# Nanobody mutations at the surface of an archaeal-type peptidyl-tRNA hydrolase

The target is a protein from Polyangiales annotated as an archaeal-type peptidyl-tRNA hydrolase, and the sequence used may be a single domain of it. The site combines helical segments with neighbouring loops and offers both charged and hydrophobic side chains.

Target sequence: MDASDGLDDAALWAAFTGKTLTHAQWTHRAHLRVAWLHLSRWSLDEAHLRMRAAIIRLNEVHGLEETPARGYFETLTRVWLVLVAAARRERACASSLAFLHAFPSLLDREAPLRFYTRERLMSAHARSVWVEPDRAPLPEP

Starting nanobody (VHH): DVQLQASGGGSVQAGGSLRLSCVASQNLSKVNSVGWYRQVPGSQRERVALIFLGFSFYAGSVEGRFTISRDNAKNSIYLQMNNLKPEDSAVYYCRARGKGEYWGQGTQVTVSS

Here is the predicted structure of the unmutated complex.
Amino acid sequence: MDASDGLDDAALWAAFTGKTLTHAQWTHRAHLRVAWLHLSRWSLDEAHLRMRAAIIRLNEVHGLEETPARGYFETLTRVWLVLVAAARRERACASSLAFLHAFPSLLDREAPLRFYTRERLMSAHARSVWVEPDRAPLPEP
Amino acid sequence: DVQLQASGGGSVQAGGSLRLSCVASQNLSKVNSVGWYRQVPGSQRERVALIFLGFSFYAGSVEGRFTISRDNAKNSIYLQMNNLKPEDSAVYYCRARGKGEYWGQGTQVTVSS
Repeated sequence: MDASDGLDDAALWAAFTGKTLTHAQWTHRAHLRVAWLHLSRWSLDEAHLRMRAAIIRLNEVHGLEETPARGYFETLTRVWLVLVAAARRERACASSLAFLHAFPSLLDREAPLRFYTRERLMSAHARSVWVEPDRAPLPEP
Repeated sequence: DVQLQASGGGSVQAGGSLRLSCVASQNLSKVNSVGWYRQVPGSQRERVALIFLGFSFYAGSVEGRFTISRDNAKNSIYLQMNNLKPEDSAVYYCRARGKGEYWGQGTQVTVSS
């Protein structure tokens, strides 16, 4: 059982925005659910801006050191937002948990590697700024 | 820009099978998703099957009976429909989505009791 699955959307949103979400609860499933919740409220660009700020702040609360090799990754975050946005266009869902149930392929943490080599995706440059995919184009959000 | 042509519809008795085909006028390498939708007159078009990120997804009403597949060498999308029921009667449309969204013209499926 994933540590975040006991939180409904309202509870997850409150914990994420209030910075009370624990490091153990900040799982891949929680990442996707929070992305879905942001995209339910804002455009892709605004969701990305808000998530960047919130993730960096949450990392600080969790004591995570931000370095060129650790912490918030700009390109990876955008990639996940694009994948969630594209999936949202393919099927409307009533909750973020229903969304994950409808799109289990997003639970594969390596899904971005369909579009990027690991070398490019995890580079210091891709951490700092948006970098285009080197394997295949991303889906339209 | 991309034209899709659907075929393979027809009449079949309940319990029967049909295989729908959809041929694209151009290479589908740039599309993000391909799928099959159906529509009964007076209703909204509903998604039946989808391939997205290499995984297949199905409407609950067809799960276990229908199979979507894709043949990139033939620029084709297929829907194998088994154990057909009268409620499966509809016009079936193939769809491809990438930068643009492209629809086939539809093929009629009629399932009699």

Residues are numbered sequentially along each chain, not by an antibody scheme. All structures and mutational effects described here are computed rather than measured.

In the starting model, binder residues S33, R47, L50 and R95 gather around target E90. The binder's CDR2 lays F52, L53, F55 and F57 against a surface that includes target A86, A87, F103 and F115, while N32 in CDR1 meets target P139. Each trial mutates the running best, initially this design.

## Trial 1: L50->P

The L50->P variant is predicted to bind more weakly than the running best. Binder L50, in CDR2, packs against target E90, whereas the proline variant has no reliable docked position. Proline lacks a backbone NH and may distort the strand leading into the loop.

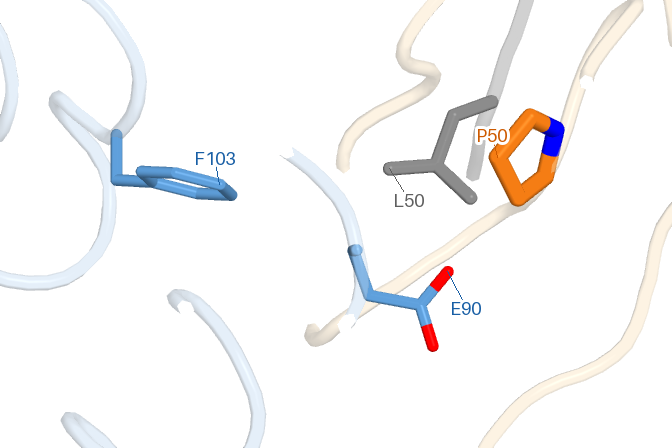
L50->P near target E90 and F103, with the old side chain in gray, the new one in orange and target residues in blue. In every panel, a dashed line is a polar contact in that particular model; the description keeps to bonds found in a majority of the models.

## Trial 2: G54->F + R97->N + G98->V

G54->F + R97->N + G98->V is expected to weaken binding. Binder G54 (CDR2) and G98 (CDR3) only graze target R114 and E140 respectively, and binder R97 lies near the like charge of target R89. The variant cannot be placed with confidence. Replacing two flexible glycines may outweigh any relief of repulsion, although the effects cannot be separated.

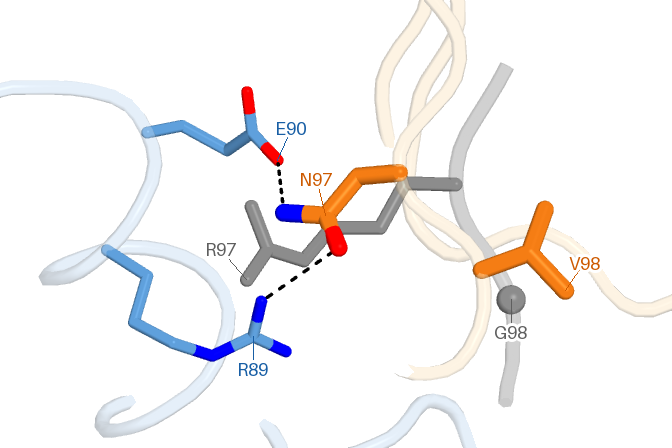
R97->N and G98->V with target R89 and E90.

## Trial 3: L53->P

With L53->P, predicted binding goes down. Binder L53, in CDR2, packs on target F115 and forms a backbone hydrogen bond to target R114. Proline could both reshape that backbone and reduce the hydrophobic contact, but no dependable complex emerges to test this.

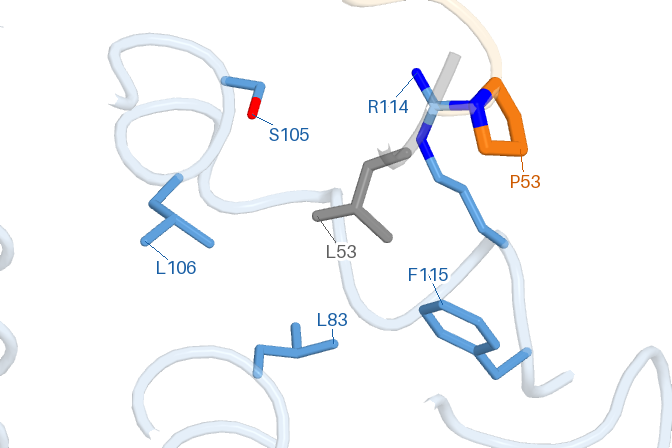
L53->P, superimposed on the earlier design's pose, with target L83, R114 and F115.

## Trial 4: S33->D

Modelled binding for the S33->D variant is lower than for the running best. Binder S33, in CDR1, hydrogen-bonds to target E90. The variant's position is uncertain, but aspartate would bring a negative charge up to the glutamate, making repulsion a plausible cause.

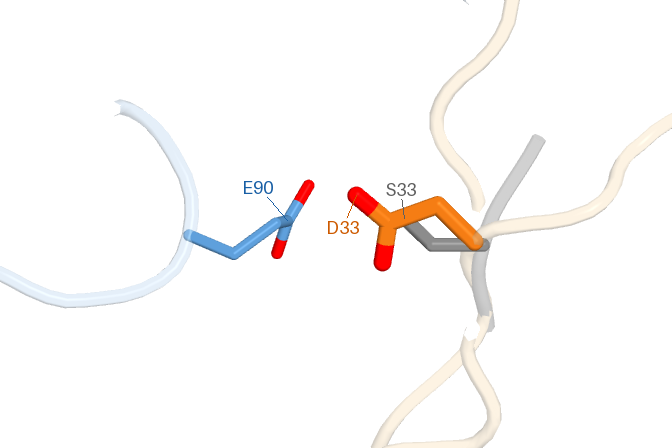
S33->D, superimposed on the earlier design's pose, with target E90.

## Trial 5: L53->F + F57->R

The L53->F + F57->R variant is predicted to bind less strongly than the running best. Both CDR2 residues originally make nonpolar contacts, L53 with target F115 and F57 with target A102, F103 and P104. No convincing arrangement remains. Either the added bulk at 53 or the charge at 57 could be responsible.

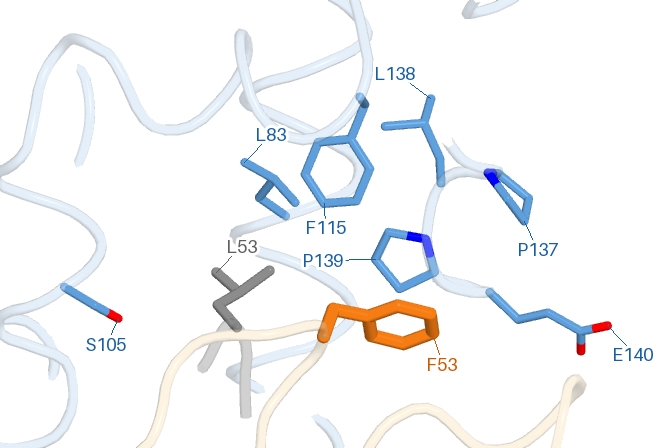
L53->F with target L83, F115 and the P137 to E140 segment.

## Trial 6: N32->Y + F57->L + R97->L

N32->Y + F57->L + R97->L is expected to strengthen binding, and it becomes the running best. In CDR1, Y32 keeps the asparagine's contact with target P139 and also reaches target A86. Binder L57 retains target F103 from the phenylalanine's wider footprint. Binder L97 only brushes target E90, but removes the positive charge beside target R89.

Elsewhere, binder K30 gains contact with target P137, and binder L53 loses its backbone hydrogen bond. Broader packing and reduced repulsion may both help, though this trial cannot apportion the gain.

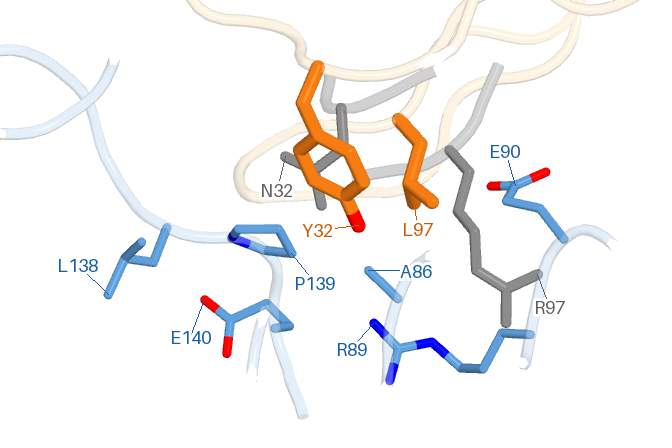
N32->Y and R97->L with target A86, R89, E90 and P139.

## Trial 7: R95->Y

With R95->Y, predicted binding drops sharply. Binder R95, in CDR3, forms a salt bridge with target E90, which neutral tyrosine cannot reproduce. The variant has no well-defined docking position, suggesting that this ion pair anchors the interface.

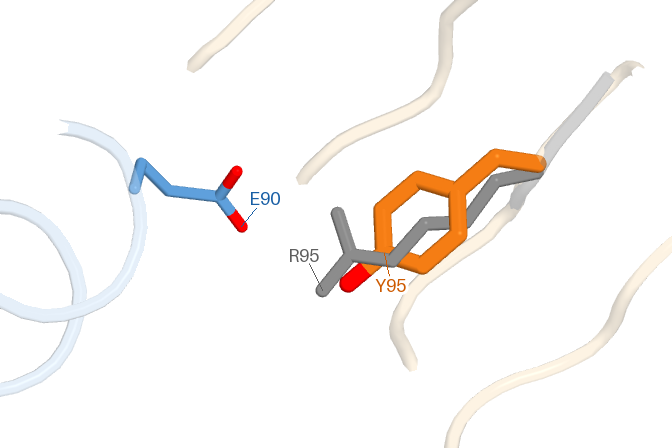
R95->Y, superimposed on the earlier design's pose, with target E90.

## Trial 8: S33->L

Modelled binding for S33->L is much higher than for the running best, and the mutation is carried forward. Binder residue 33 exchanges its hydrogen bond to target E90 for packing against the same residue. Binder F52 leaves E90 and gains target L106, while binder Y32 reaches target F115 and binder K99 meets target P137.

Leucine may cover the glutamate's aliphatic stem and settle the surrounding loops, with binder R95 still available to pair with the charge. Together with the aspartate result, this suggests that position 33 benefits from neutral bulk more than from polarity.

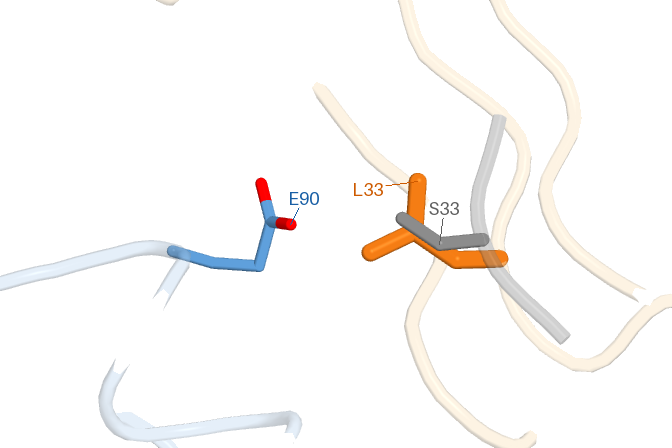
S33->L with target E90.

## Trial 9: F55->Y + S56->P

The F55->Y + S56->P variant is predicted to bind more strongly and becomes the running best. In CDR2, F55 contacts target P104 and S105, whereas Y55 keeps only P104. Neither serine nor proline at 56 touches the target consistently, although binder L57 gains packing on target R91. These contacts do not readily explain the gain. Proline might stiffen the loop, but neither mutation is tested alone.

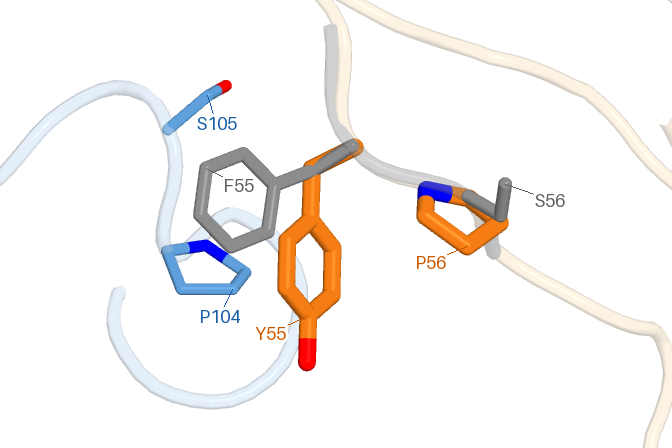
F55->Y and S56->P with target P104 and S105.

## Trial 10: L33->R + L57->F + Y58->Q

L33->R + L57->F + Y58->Q is expected to weaken binding greatly. In the running best, L33 packs on target E90, L57 lies against target R91, A102 and F103, and Y58 in CDR2 skims target R91. The variant finds no reliable placement. Arginine at 33 might seem a natural partner for E90, but could crowd a region already served by binder R47 and R95. The other two mutations may share the blame.

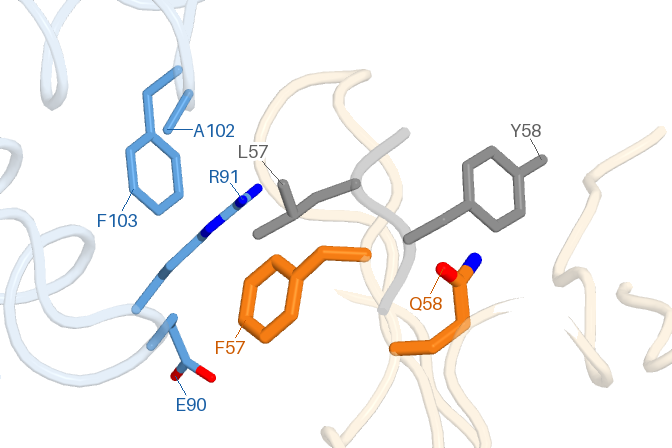
L57->F and Y58->Q with target E90, R91, A102 and F103.

## Trial 11: L57->F

With L57->F alone, predicted binding falls. Binder L57 contacts target R91, A102 and F103, while the restored phenylalanine contacts only F103. In this background, the branched leucine apparently fits between these residues better than a larger, flat ring.

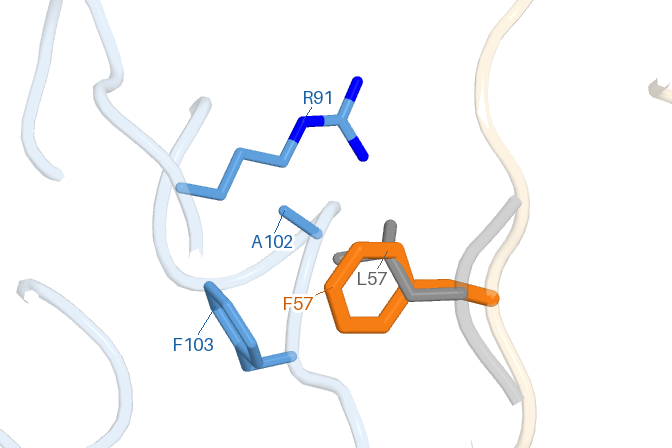
L57->F with target R91, A102 and F103.

## Trial 12: V31->S + R95->Y

Modelled binding for V31->S + R95->Y is far lower than for the running best, and the complex is poorly defined. Binder V31, in CDR1, has only marginal contact with target R114, whereas binder R95 supplies the salt bridge to target E90. Since R95->Y alone was similarly damaging, loss of that bridge is the likelier cause.

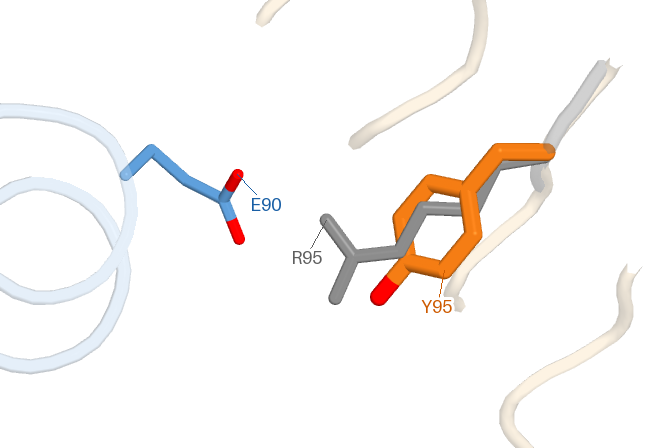
R95->Y, superimposed on the earlier design's pose, with target E90.

## Trial 13: Y32->A + L57->F + L97->R

The Y32->A + L57->F + L97->R variant is predicted to bind far more weakly than the running best. Binder A32 still touches target F115 and P139, with a much smaller side chain, and F57 again keeps only target F103.

Unlike the peripheral leucine, binder R97 forms a salt bridge with target E90, hydrogen-bonds to the backbones of target A86 and E140, and packs on both and on target R89. Binder G98 also gains a backbone hydrogen bond to E140, and binder L53 reaches target S105. However, binder R95 and R97 now both lie near the positive charge of R89, and binder F52 loses A86.

The loss exceeds that of L57->F alone, which points to repulsion, the missing tyrosine ring, or both. Additional polar contacts evidently do not guarantee a better prediction.

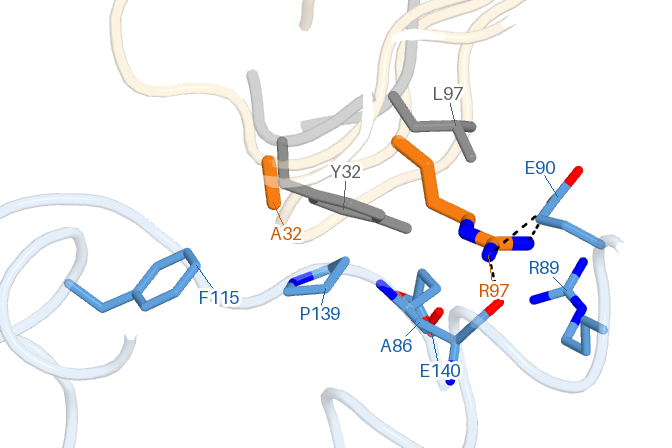
L97->R and Y32->A with target A86, R89, E90, F115, P139 and E140.

## Trial 14: V31->L + K99->L

V31->L + K99->L is expected to weaken binding. Binder L31 grazes target R114 just as valine does, and L99 in CDR3 packs on target P137 just as lysine does. The contacts leave the decline unexplained.

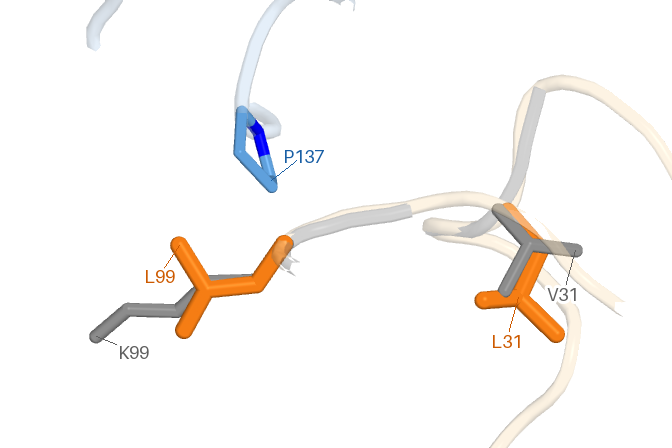
K99->L and V31->L with target P137.

## Trial 15: F52->Y + L57->F + L97->S

With F52->Y + L57->F + L97->S, predicted binding declines. Binder Y52 preserves the phenylalanine's packing on target A86, A87, F103 and L106 and its backbone hydrogen bond to target S105, and adds a hydrogen bond to the backbone of target L83. Binder F57 again loses target R91 and A102, and S97 gives up leucine's faint contact with target E90. Because L57->F is unfavorable alone, the value of tyrosine at 52 remains open.

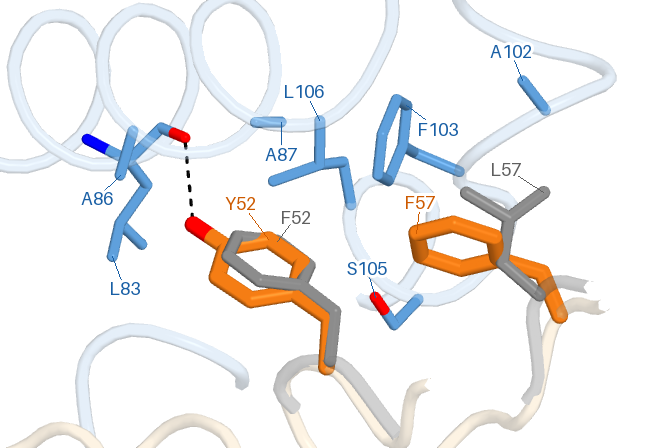
F52->Y and L57->F with target L83, A86, A87, A102, F103 and L106.

## What the predictions favor at this site

The best design is that of trial 9, carrying N32->Y + S33->L + F55->Y + S56->P + F57->L + R97->L. It is predicted to bind far more strongly than the starting nanobody, and its interface is modelled with confidence.

Final sequence: DVQLQASGGGSVQAGGSLRLSCVASQNLSKVYLVGWYRQVPGSQRERVALIFLGYPLYAGSVEGRFTISRDNAKNSIYLQMNNLKPEDSAVYYCRALGKGEYWGQGTQVTVSS

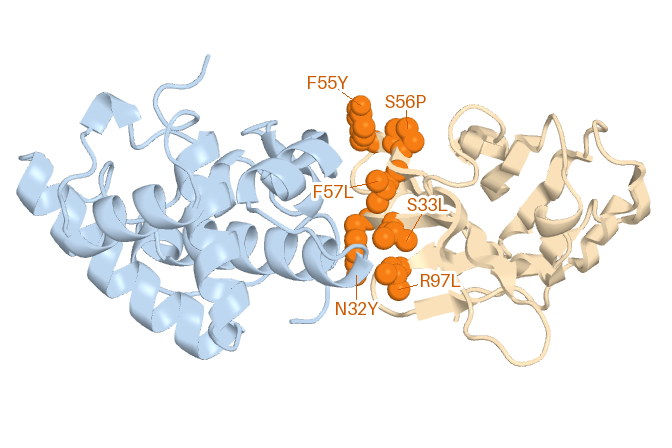
The final complex, with the target in pale blue, the binder in pale orange and side chains that differ from the start as orange spheres.

The predictions favor a binder organized around target E90. Binder R95 provides the salt bridge, framework Y37 adds a hydrogen bond, framework R47 bonds to the glutamate's backbone, and L33 and L50 pack against it. Arginine at 95 and leucine at 33 have the strongest support from single mutations.

Around this centre, the models favor hydrophobic side chains that fit closely. Binder F52 covers target A86, A87, F103 and L106, and binder L53 meets target L83, R114 and F115. Leucine is preferred to phenylalanine at 57, beside target R91, A102 and F103. Binder Y32, against target F115 and P139, belongs to the best design, as do Y55, P56 and neutral L97, though each is supported only in combination.

The predictions argue against losing R95, placing an acid at 33, or introducing proline at 50 or 53. More tentatively, they disfavor arginine at 33, 57 or 97, the last of which brings positive charge close to target R89.